A nanobody against a RelE/ParE family toxin

The starting design was a 114-residue nanobody, modelled with all three of its CDR loops against a largely helical face of a bacterial type II toxin of the RelE/ParE family. Every structure and every effect on binding that follows came from computation, and none was measured. Residues are numbered sequentially along each chain, not by an antibody scheme.

The target sequence: MSLPVRTTRESDEQIRQIDDWWRTNRPTAPDLFLHELTTAFEIIGDAPYIGRAYRRSPIPATRRFLLAACRYHVYYVPQTSDVIVLAVWHARRGAGPPLRVS

The starting nanobody: QVQLVESGGGLVQVGGSLRLSCVVSGSVSFPALMGWYRQAPGKRREMVADIRIFDTINYAGSVKGRFTISRDNAKKTSYLQMNNVKPEDTGVYYCRLLAPKSYWGQGTQVTVSS

Folding the sequences together gives this model.
Amino acid sequence: MSLPVRTTRESDEQIRQIDDWWRTNRPTAPDLFLHELTTAFEIIGDAPYIGRAYRRSPIPATRRFLLAACRYHVYYVPQTSDVIVLAVWHARRGAGPPLRVS
Amino acid sequence: QVQLVESGGGLVQVGGSLRLSCVVSGSVSFPALMGWYRQAPGKRREMVADIRIFDTINYAGSVKGRFTISRDNAKKTSYLQMNNVKPEDTGVYYCRLLAPKSYWGQGTQVTVSS
């Protein structure tokens, strides 16, 4: 059974900003980010532990999934009844995303 | 099997209004984008309007203020309200769904006459 995938206010804003940037700056493939993101949500919902453990997070059980073409990571936490997406962050941005407890 | 069926196209006078509908049949997961595109003869297909994840709406500059995109999730239907139409709005209008695969309708003709 696939788990529902939920986002936070913070990850929603990151997603909106990245999608807007992608639409504006990659007009030959304006929807690539959304396509990869929602494919990843489907995968993560079906197999919540498929991402790699991300041990730098202050939140236990944080995992990281690569969007291979657009080069972003989805940071998320599997829970009993859902999956929470904490951040979406460019893979080459050296300081990881600003993750917080609570 | 996912299918998109457009309706509501036809002949409309300059300055008039027309409402297009797109009904989605079948099951989809994670719809990220529901949109409308158009193609005039001899031209490339262009985006007209879309509703993206978290209900973000975008319009082509040529239709802002005249067209409105909306949806009814219970009916699995997207709408394009076309007001104050111009001759350059003539073309075949296609609806598109990204969920995660990209699906297209067969298109509906809109012809703006003077």

In CDR1, Ser29 hydrogen-bonded to the target's Glu42, Phe30 lay across Val5, Thr38, Phe41 and Glu42, and Ala32 touched Leu34 and Thr38. In CDR2, Arg52 formed salt bridges with the target's Asp19 and Asp31, Ile53 rested on Leu34, Phe54 met Asp12, Ile15 and Arg16, and Asn58 hydrogen-bonded to Arg23. In CDR3, Arg96 also paired with the target's Asp31, Leu98 covered Leu34 and His35, and Pro100 sat against Thr38 and Thr39, its backbone hydrogen-bonded to His35. Each mutant was built on the running best and compared with it.

After Phe30→Asn + Thr56→Val + Pro100→Ala, the predicted affinity was higher. Asn30 kept only the target's Phe41 from the old ring's contacts and added a backbone hydrogen bond to Thr38. Val56 settled against Arg16, which threonine had only grazed. Ala100 let go of Thr38 and Thr39 but still bonded to His35. No single mutation could be credited, and all three went forward.

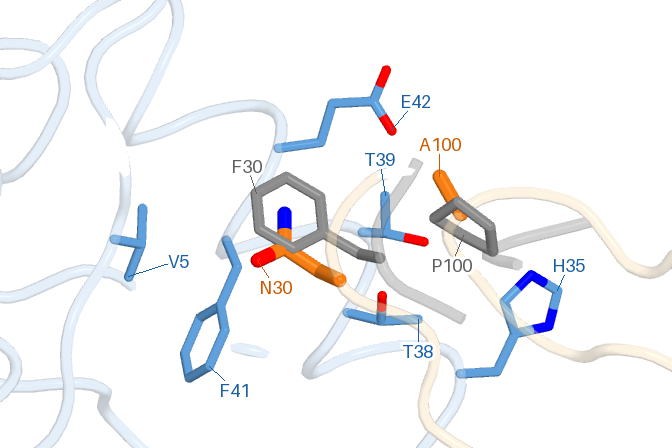
Phe30→Asn and Pro100→Ala near target His35, Thr38 and Phe41, with old side chains gray, new ones orange and the target's residues blue. Each close-up shows one of several predicted models, with close polar atoms joined by dashes; the discussion ignores those that don't recur across predictions.

The thing to know about Leu98→Asn was that it greatly weakened the predicted interaction. Leucine had rested on the target's His35, and with asparagine the nanobody could no longer be placed with confidence. The two are similar in size, so the loss of a nonpolar surface was a likely cause.

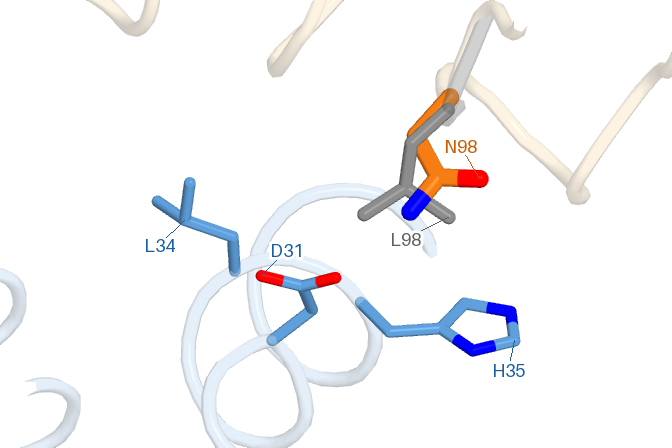
Leu98→Asn, overlaid on the earlier pose, beside target Leu34 and His35.

Carrying Asn30→Met + Leu33→Tyr + Leu98→Phe, the binder was expected to attach far less firmly. The original residues had touched the target's Phe41, Asp31 (faintly) and His35, respectively. The new rings may have been too bulky, but there was no reliable pose in which to check.

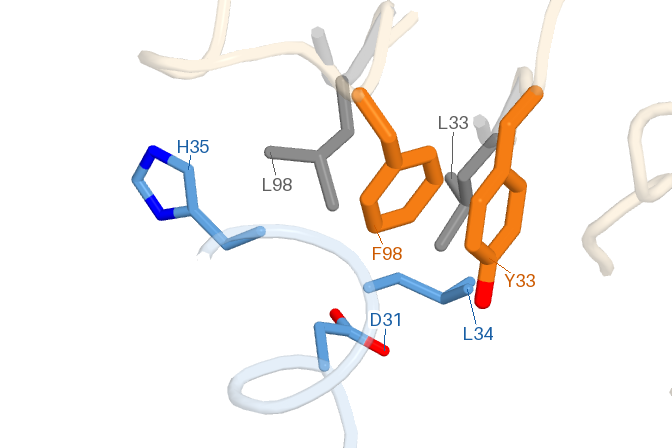
Leu98→Phe and Leu33→Tyr, overlaid on the earlier pose, near target Asp31, Leu34 and His35.

For Ile53→Leu, predicted binding went up. Isoleucine had by then been touching the target's Ile15 and Leu34, whereas leucine kept only Leu34, so the contacts did not explain the gain. Moving the branch point away from the backbone may have eased the fit. Leu53 joined the running best.

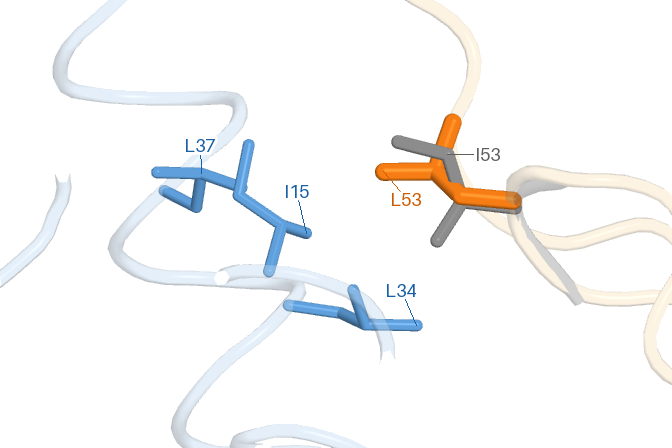
Ile53→Leu among target Ile15, Leu34 and Leu37.

The Leu33→Val + Arg52→Lys + Ala99→Tyr mutant was modelled as binding far less tightly than the running best, and its placement was uncertain. Leu33 and Ala99 had only brushed the target, while Arg52 had bridged its Asp19 and Asp31. Lysine keeps the charge but lacks arginine's broad, forked tip, which made it a plausible suspect.

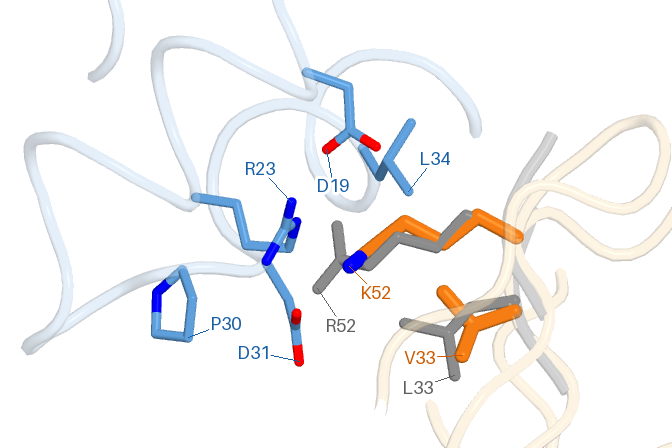
Arg52→Lys and Leu33→Val, overlaid on the earlier pose, near target Asp19, Asp31 and Leu34.

Ala32→Gly + Lys101→Ser + Ser102→Asp was predicted to leave the binder better able to bind. Gly32 largely withdrew from the target's Leu34 and Thr38, and positions 101 and 102 made no lasting contact before or after. Around them, Leu33 now reached the target's Leu34, Phe54 reached Thr7, and Ala99 gained a backbone hydrogen bond to Thr38 as Asn30 lost its own. Removing a methyl group may have let the loops resettle, though the altered charge could also have mattered. All three mutations were kept.

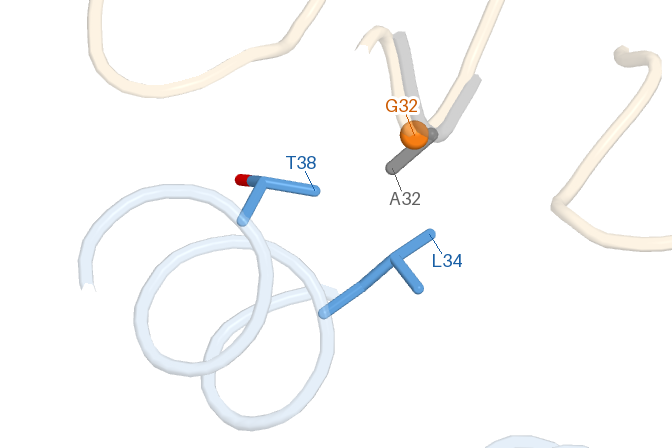
Ala32→Gly beside target Leu34 and Thr38.

After Asn30→Glu + Arg52→Lys + Phe54→Leu, the computed affinity was far lower, and no trustworthy pose emerged. Besides replacing the bridging arginine, this removed the ring that lay on the target's Thr7, Asp12, Ile15 and Arg16. Glu30 might also have been repelled by the target's Glu42.

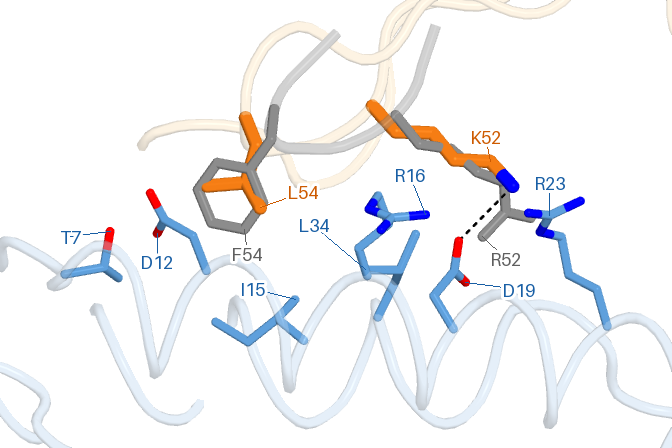
Arg52→Lys and Phe54→Leu near target Ile15, Arg16, Asp19 and Arg23.

With Leu33→Trp + Arg52→Lys + Phe54→Gly, the main point was a much weaker predicted interaction. Glycine left nothing to fill Phe54's place, and tryptophan was a large substitute for the leucine touching the target's Leu34. With Arg52 also gone and the pose unresolved, the blame could not be divided.

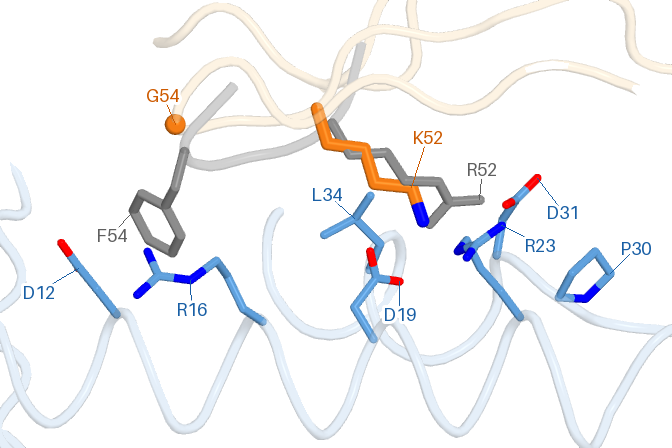
Arg52→Lys and Phe54→Gly, overlaid on the earlier pose, near target Arg16, Asp19 and Asp31.

Carrying Asn30→Leu + Gly32→Phe + Leu53→Phe, the binder was predicted to hold on far less firmly. Leu30 stayed on the target's Phe41, Phe32 spread over Leu34, Leu37, Thr38 and Phe41, and Phe53 traded Leu34 for Ile15. Meanwhile Leu33 lost the target's Leu34 and Phe54 lost Thr7. The added bulk seemed to gain contacts at its neighbours' expense.

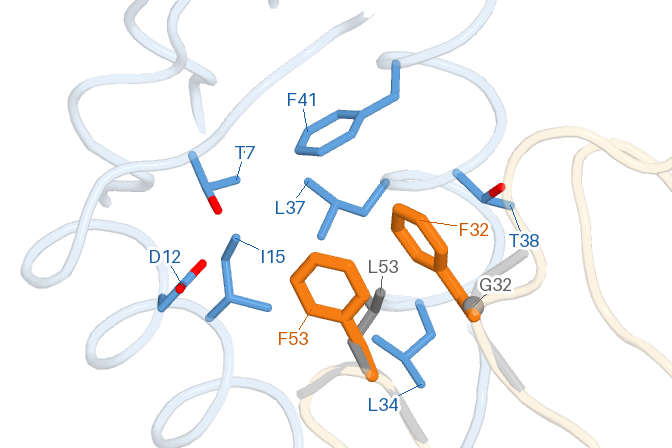
Gly32→Phe and Leu53→Phe near target Ile15, Leu34, Leu37 and Phe41.

For Asn30→Leu alone, predicted binding went down. Leucine added the target's Thr38 to the existing Phe41 contact, and Arg52 gained a hydrogen bond to the backbone of target Pro30, but Phe54 again slipped off Thr7. A greasier residue here apparently shifted the fit elsewhere. The drop was smaller than in the preceding mutant, suggesting that one or both phenylalanines had added to that loss.

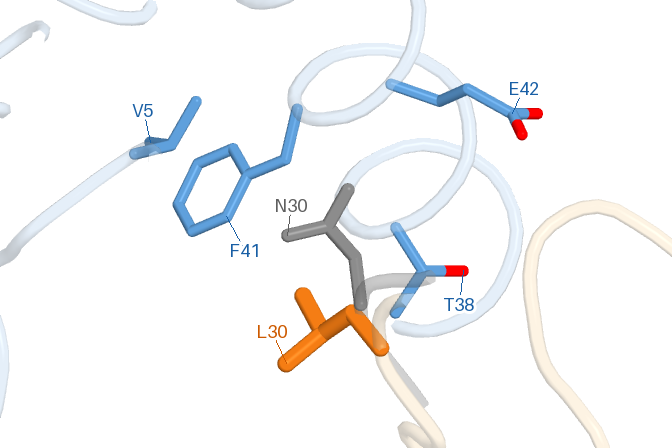
Asn30→Leu beside target Thr38, Phe41 and Glu42.

The Leu53→Phe + Phe54→Tyr + Leu98→Tyr mutant bound far less tightly than the running best in the prediction. Phe53 extended from the target's Leu34 to Ile15 and Leu37. Tyr54 left Thr7 but hydrogen-bonded to Asp19 and, through a backbone bond, to Arg16, while Tyr98 added a hydrogen bond to His35. However, Ala100 lost its bond to His35, and Arg52 no longer lay against the target's Arg23. The new bonds seemingly did not make up for the disturbance.

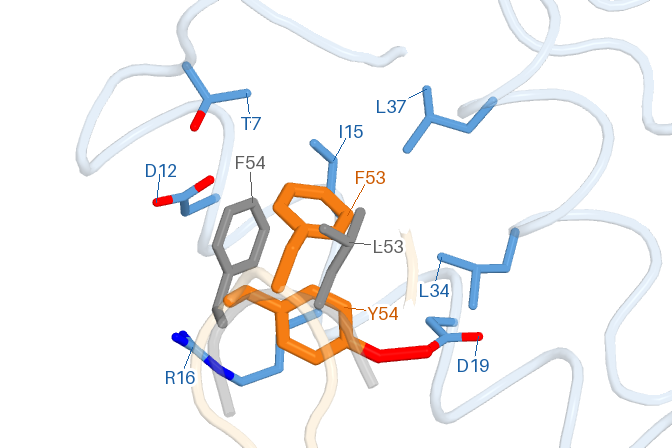
Phe54→Tyr and Leu53→Phe near target Ile15, Arg16, Asp19 and Leu34.

Pro31→Asn + Arg52→Lys + Ala99→Tyr was expected to leave the binder much less able to bind, and it yielded no dependable pose. Pro31 had hardly touched the target's Thr38 but may have stiffened CDR1. Ala99 had bonded to Thr38 through its backbone, perhaps too closely to admit a tyrosine, and lysine again stood in for the bridging arginine.

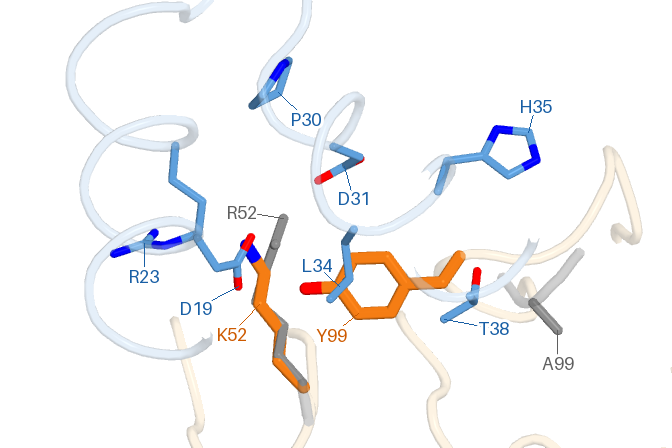
Arg52→Lys and Ala99→Tyr, overlaid on the earlier pose, near target Asp19, Asp31 and Thr38.

After Arg52→Asn + Phe54→Leu + Arg96→Lys, the predicted affinity was far lower, with no clear placement. Along with the ring at 54, both arginines that had paired with the target's Asp31 were replaced. Short, neutral asparagine cannot form a salt bridge at all.

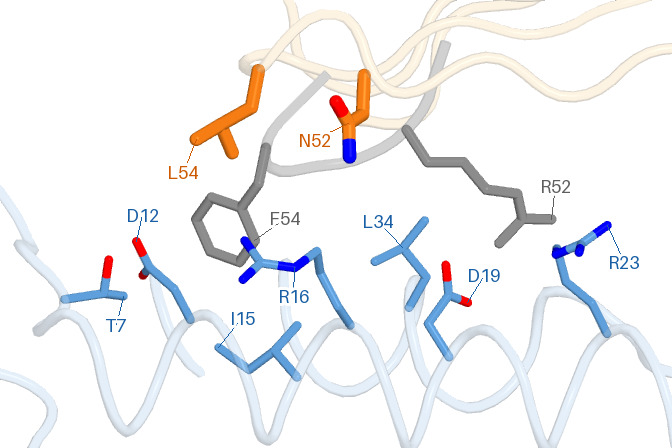
Phe54→Leu and Arg52→Asn, overlaid on the earlier pose, near target Ile15, Arg16 and Asp19.

What stood out about Arg96→Asp + Leu98→Gly + Ala100→Thr was a sharply weakened predicted interaction. Ala100 had bonded to the target's His35 and touched Glu42, but the mutant's pose was too uncertain to show what threonine did. Likelier causes were an acid replacing the partner of target Asp31 and the loss of leucine's cover over His35.

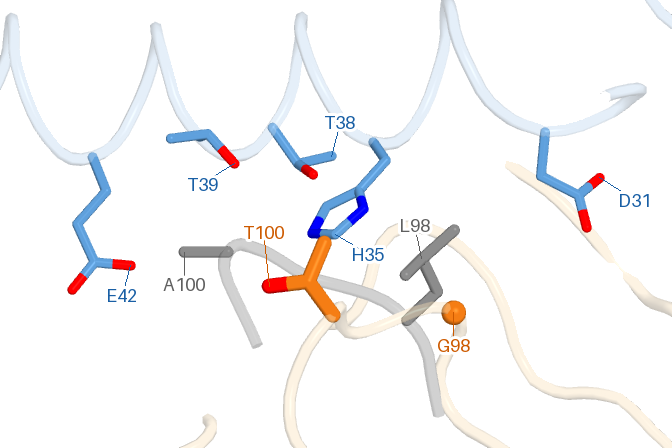
Ala100→Thr and Leu98→Gly, overlaid on the earlier pose, near target His35, Thr38 and Glu42.

Carrying Leu53→Val + Asn58→Trp + Ala100→His, the binder was expected to grip far less firmly. Val53 still touched the target's Leu34, and His100 kept alanine's contacts. Trp58 lay on the target's Arg23 without asparagine's hydrogen bond, while the binder's Asp50 gained a salt bridge to that arginine. These modest changes did not account for so large a loss.

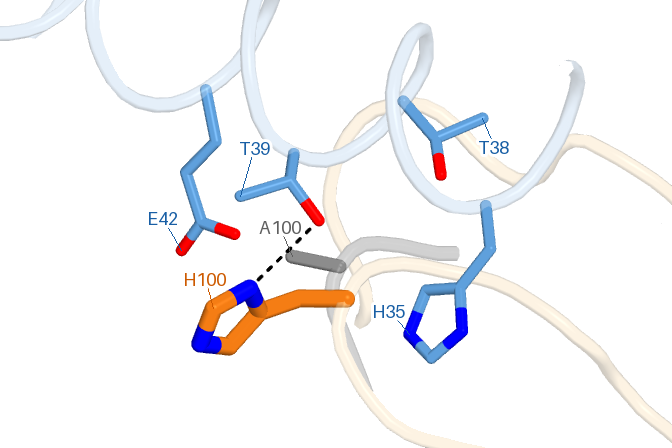
Ala100→His near target His35, Thr38, Thr39 and Glu42.

For Phe54→Leu + Asn58→Ser + Ala100→Ile, predicted binding moved downward. Leu54 lost the target's Thr7, Ser58 kept the hydrogen bond to Arg23 but no longer lay against it, and Ile100 added Thr39. Ser29 bonded to the target's Glu42, and Ala99's backbone bond moved from Thr38 to His35. Because a pose survived, Leu54 alone probably did not explain the larger losses seen when it accompanied Arg52 mutations.

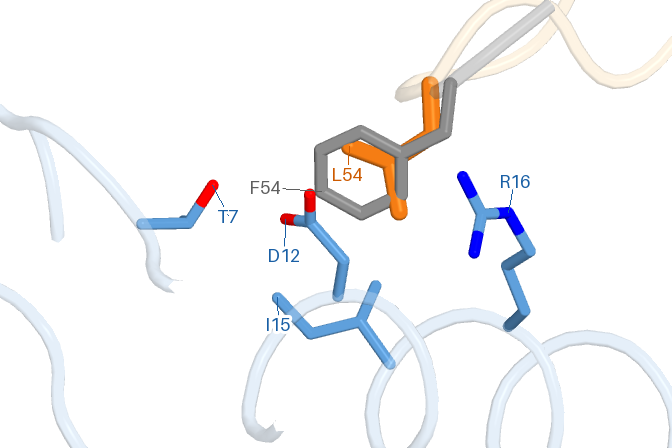
Phe54→Leu beside target Thr7, Asp12, Ile15 and Arg16.

The Gly32→Glu + Arg52→Lys + Ala100→Glu mutant was computed to bind far less tightly than the running best and could not be placed reliably. Besides changing Arg52, it probably put one acid beside the target's nonpolar Leu34 and another near its Glu42, both unpromising neighbours.

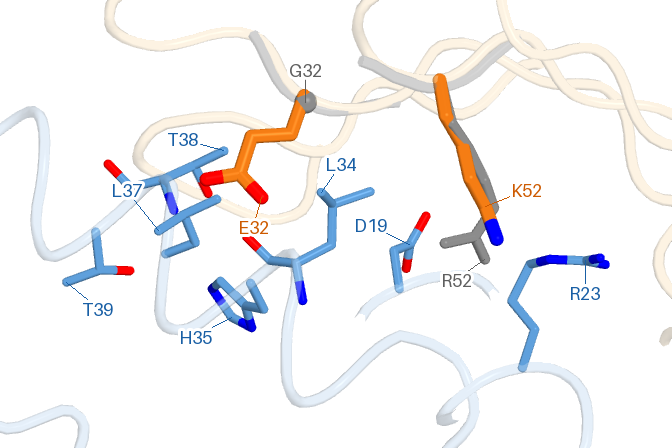
Arg52→Lys and Gly32→Glu, overlaid on the earlier pose, near target Asp19, Leu34 and Thr38.

Gly32→Arg + Arg96→Ser + Leu98→Phe was predicted to leave the binder far less able to bind, again without a credible pose. Serine could not maintain the salt bridge to the target's Asp31, and the larger residues at 32 and 98 may have crowded its Leu34 and His35.

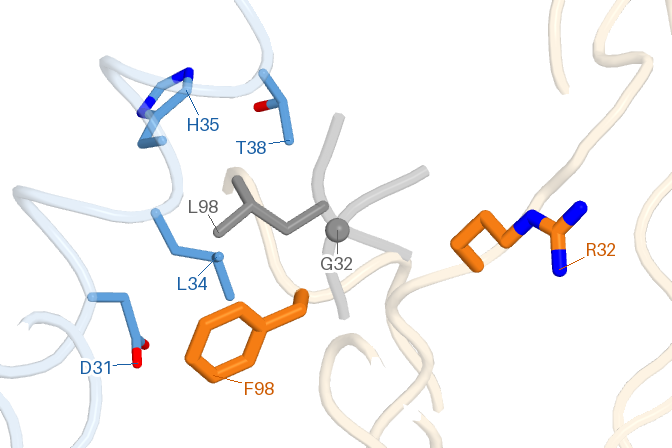
Leu98→Phe and Gly32→Arg, overlaid on the earlier pose, near target Leu34, His35 and Thr38.

The best design overall therefore carried Phe30→Asn + Ala32→Gly + Ile53→Leu + Thr56→Val + Pro100→Ala + Lys101→Ser + Ser102→Asp. It was predicted to bind far better than the start, with a confidently modelled interface.

Its sequence: QVQLVESGGGLVQVGGSLRLSCVVSGSVSNPGLMGWYRQAPGKRREMVADIRLFDVINYAGSVKGRFTISRDNAKKTSYLQMNNVKPEDTGVYYCRLLAASDYWGQGTQVTVSS

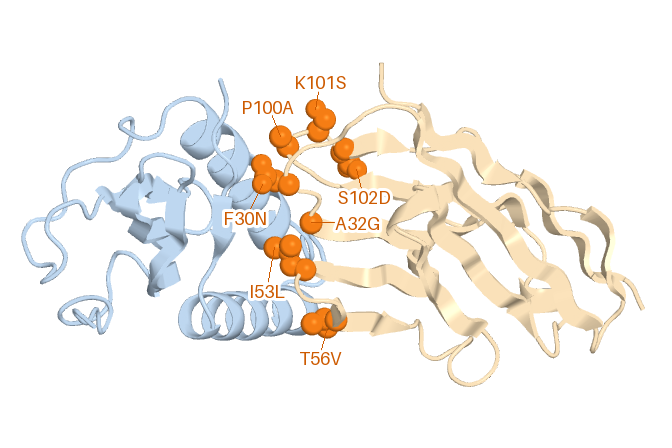
The whole final complex, with the target pale blue, the binder pale orange and the side chains that differ from the start as orange spheres.

So what did this target want? The predictions favored arginines at binder positions 52 and 96, both facing the target's Asp31, with Arg52 also reaching Asp19. Every mutant that replaced either lost its pose, even with lysine, although neither was changed alone. They favored leucines at 33 and 53 against the target's Leu34 and at 98 against His35, with single mutations supporting 53 and 98. Phe54 suited the patch from the target's Thr7 to Arg16, Val56 also met Arg16, and Asn58 offered Arg23 both a hydrogen bond and a surface.

Along the target's helix from Leu34 to Glu42, the predictions otherwise favored modest side chains: asparagine over leucine at binder position 30, glycine at 32, and alanines at 99 and 100, whose backbones bonded to Thr38 and His35. They argued against bulk or charge at 32, new aromatic rings at 33, 53, 98 or 99, and asparagine at 98, though most of that evidence came from combined mutations. Extra contacts did not by themselves improve predicted binding on this surface.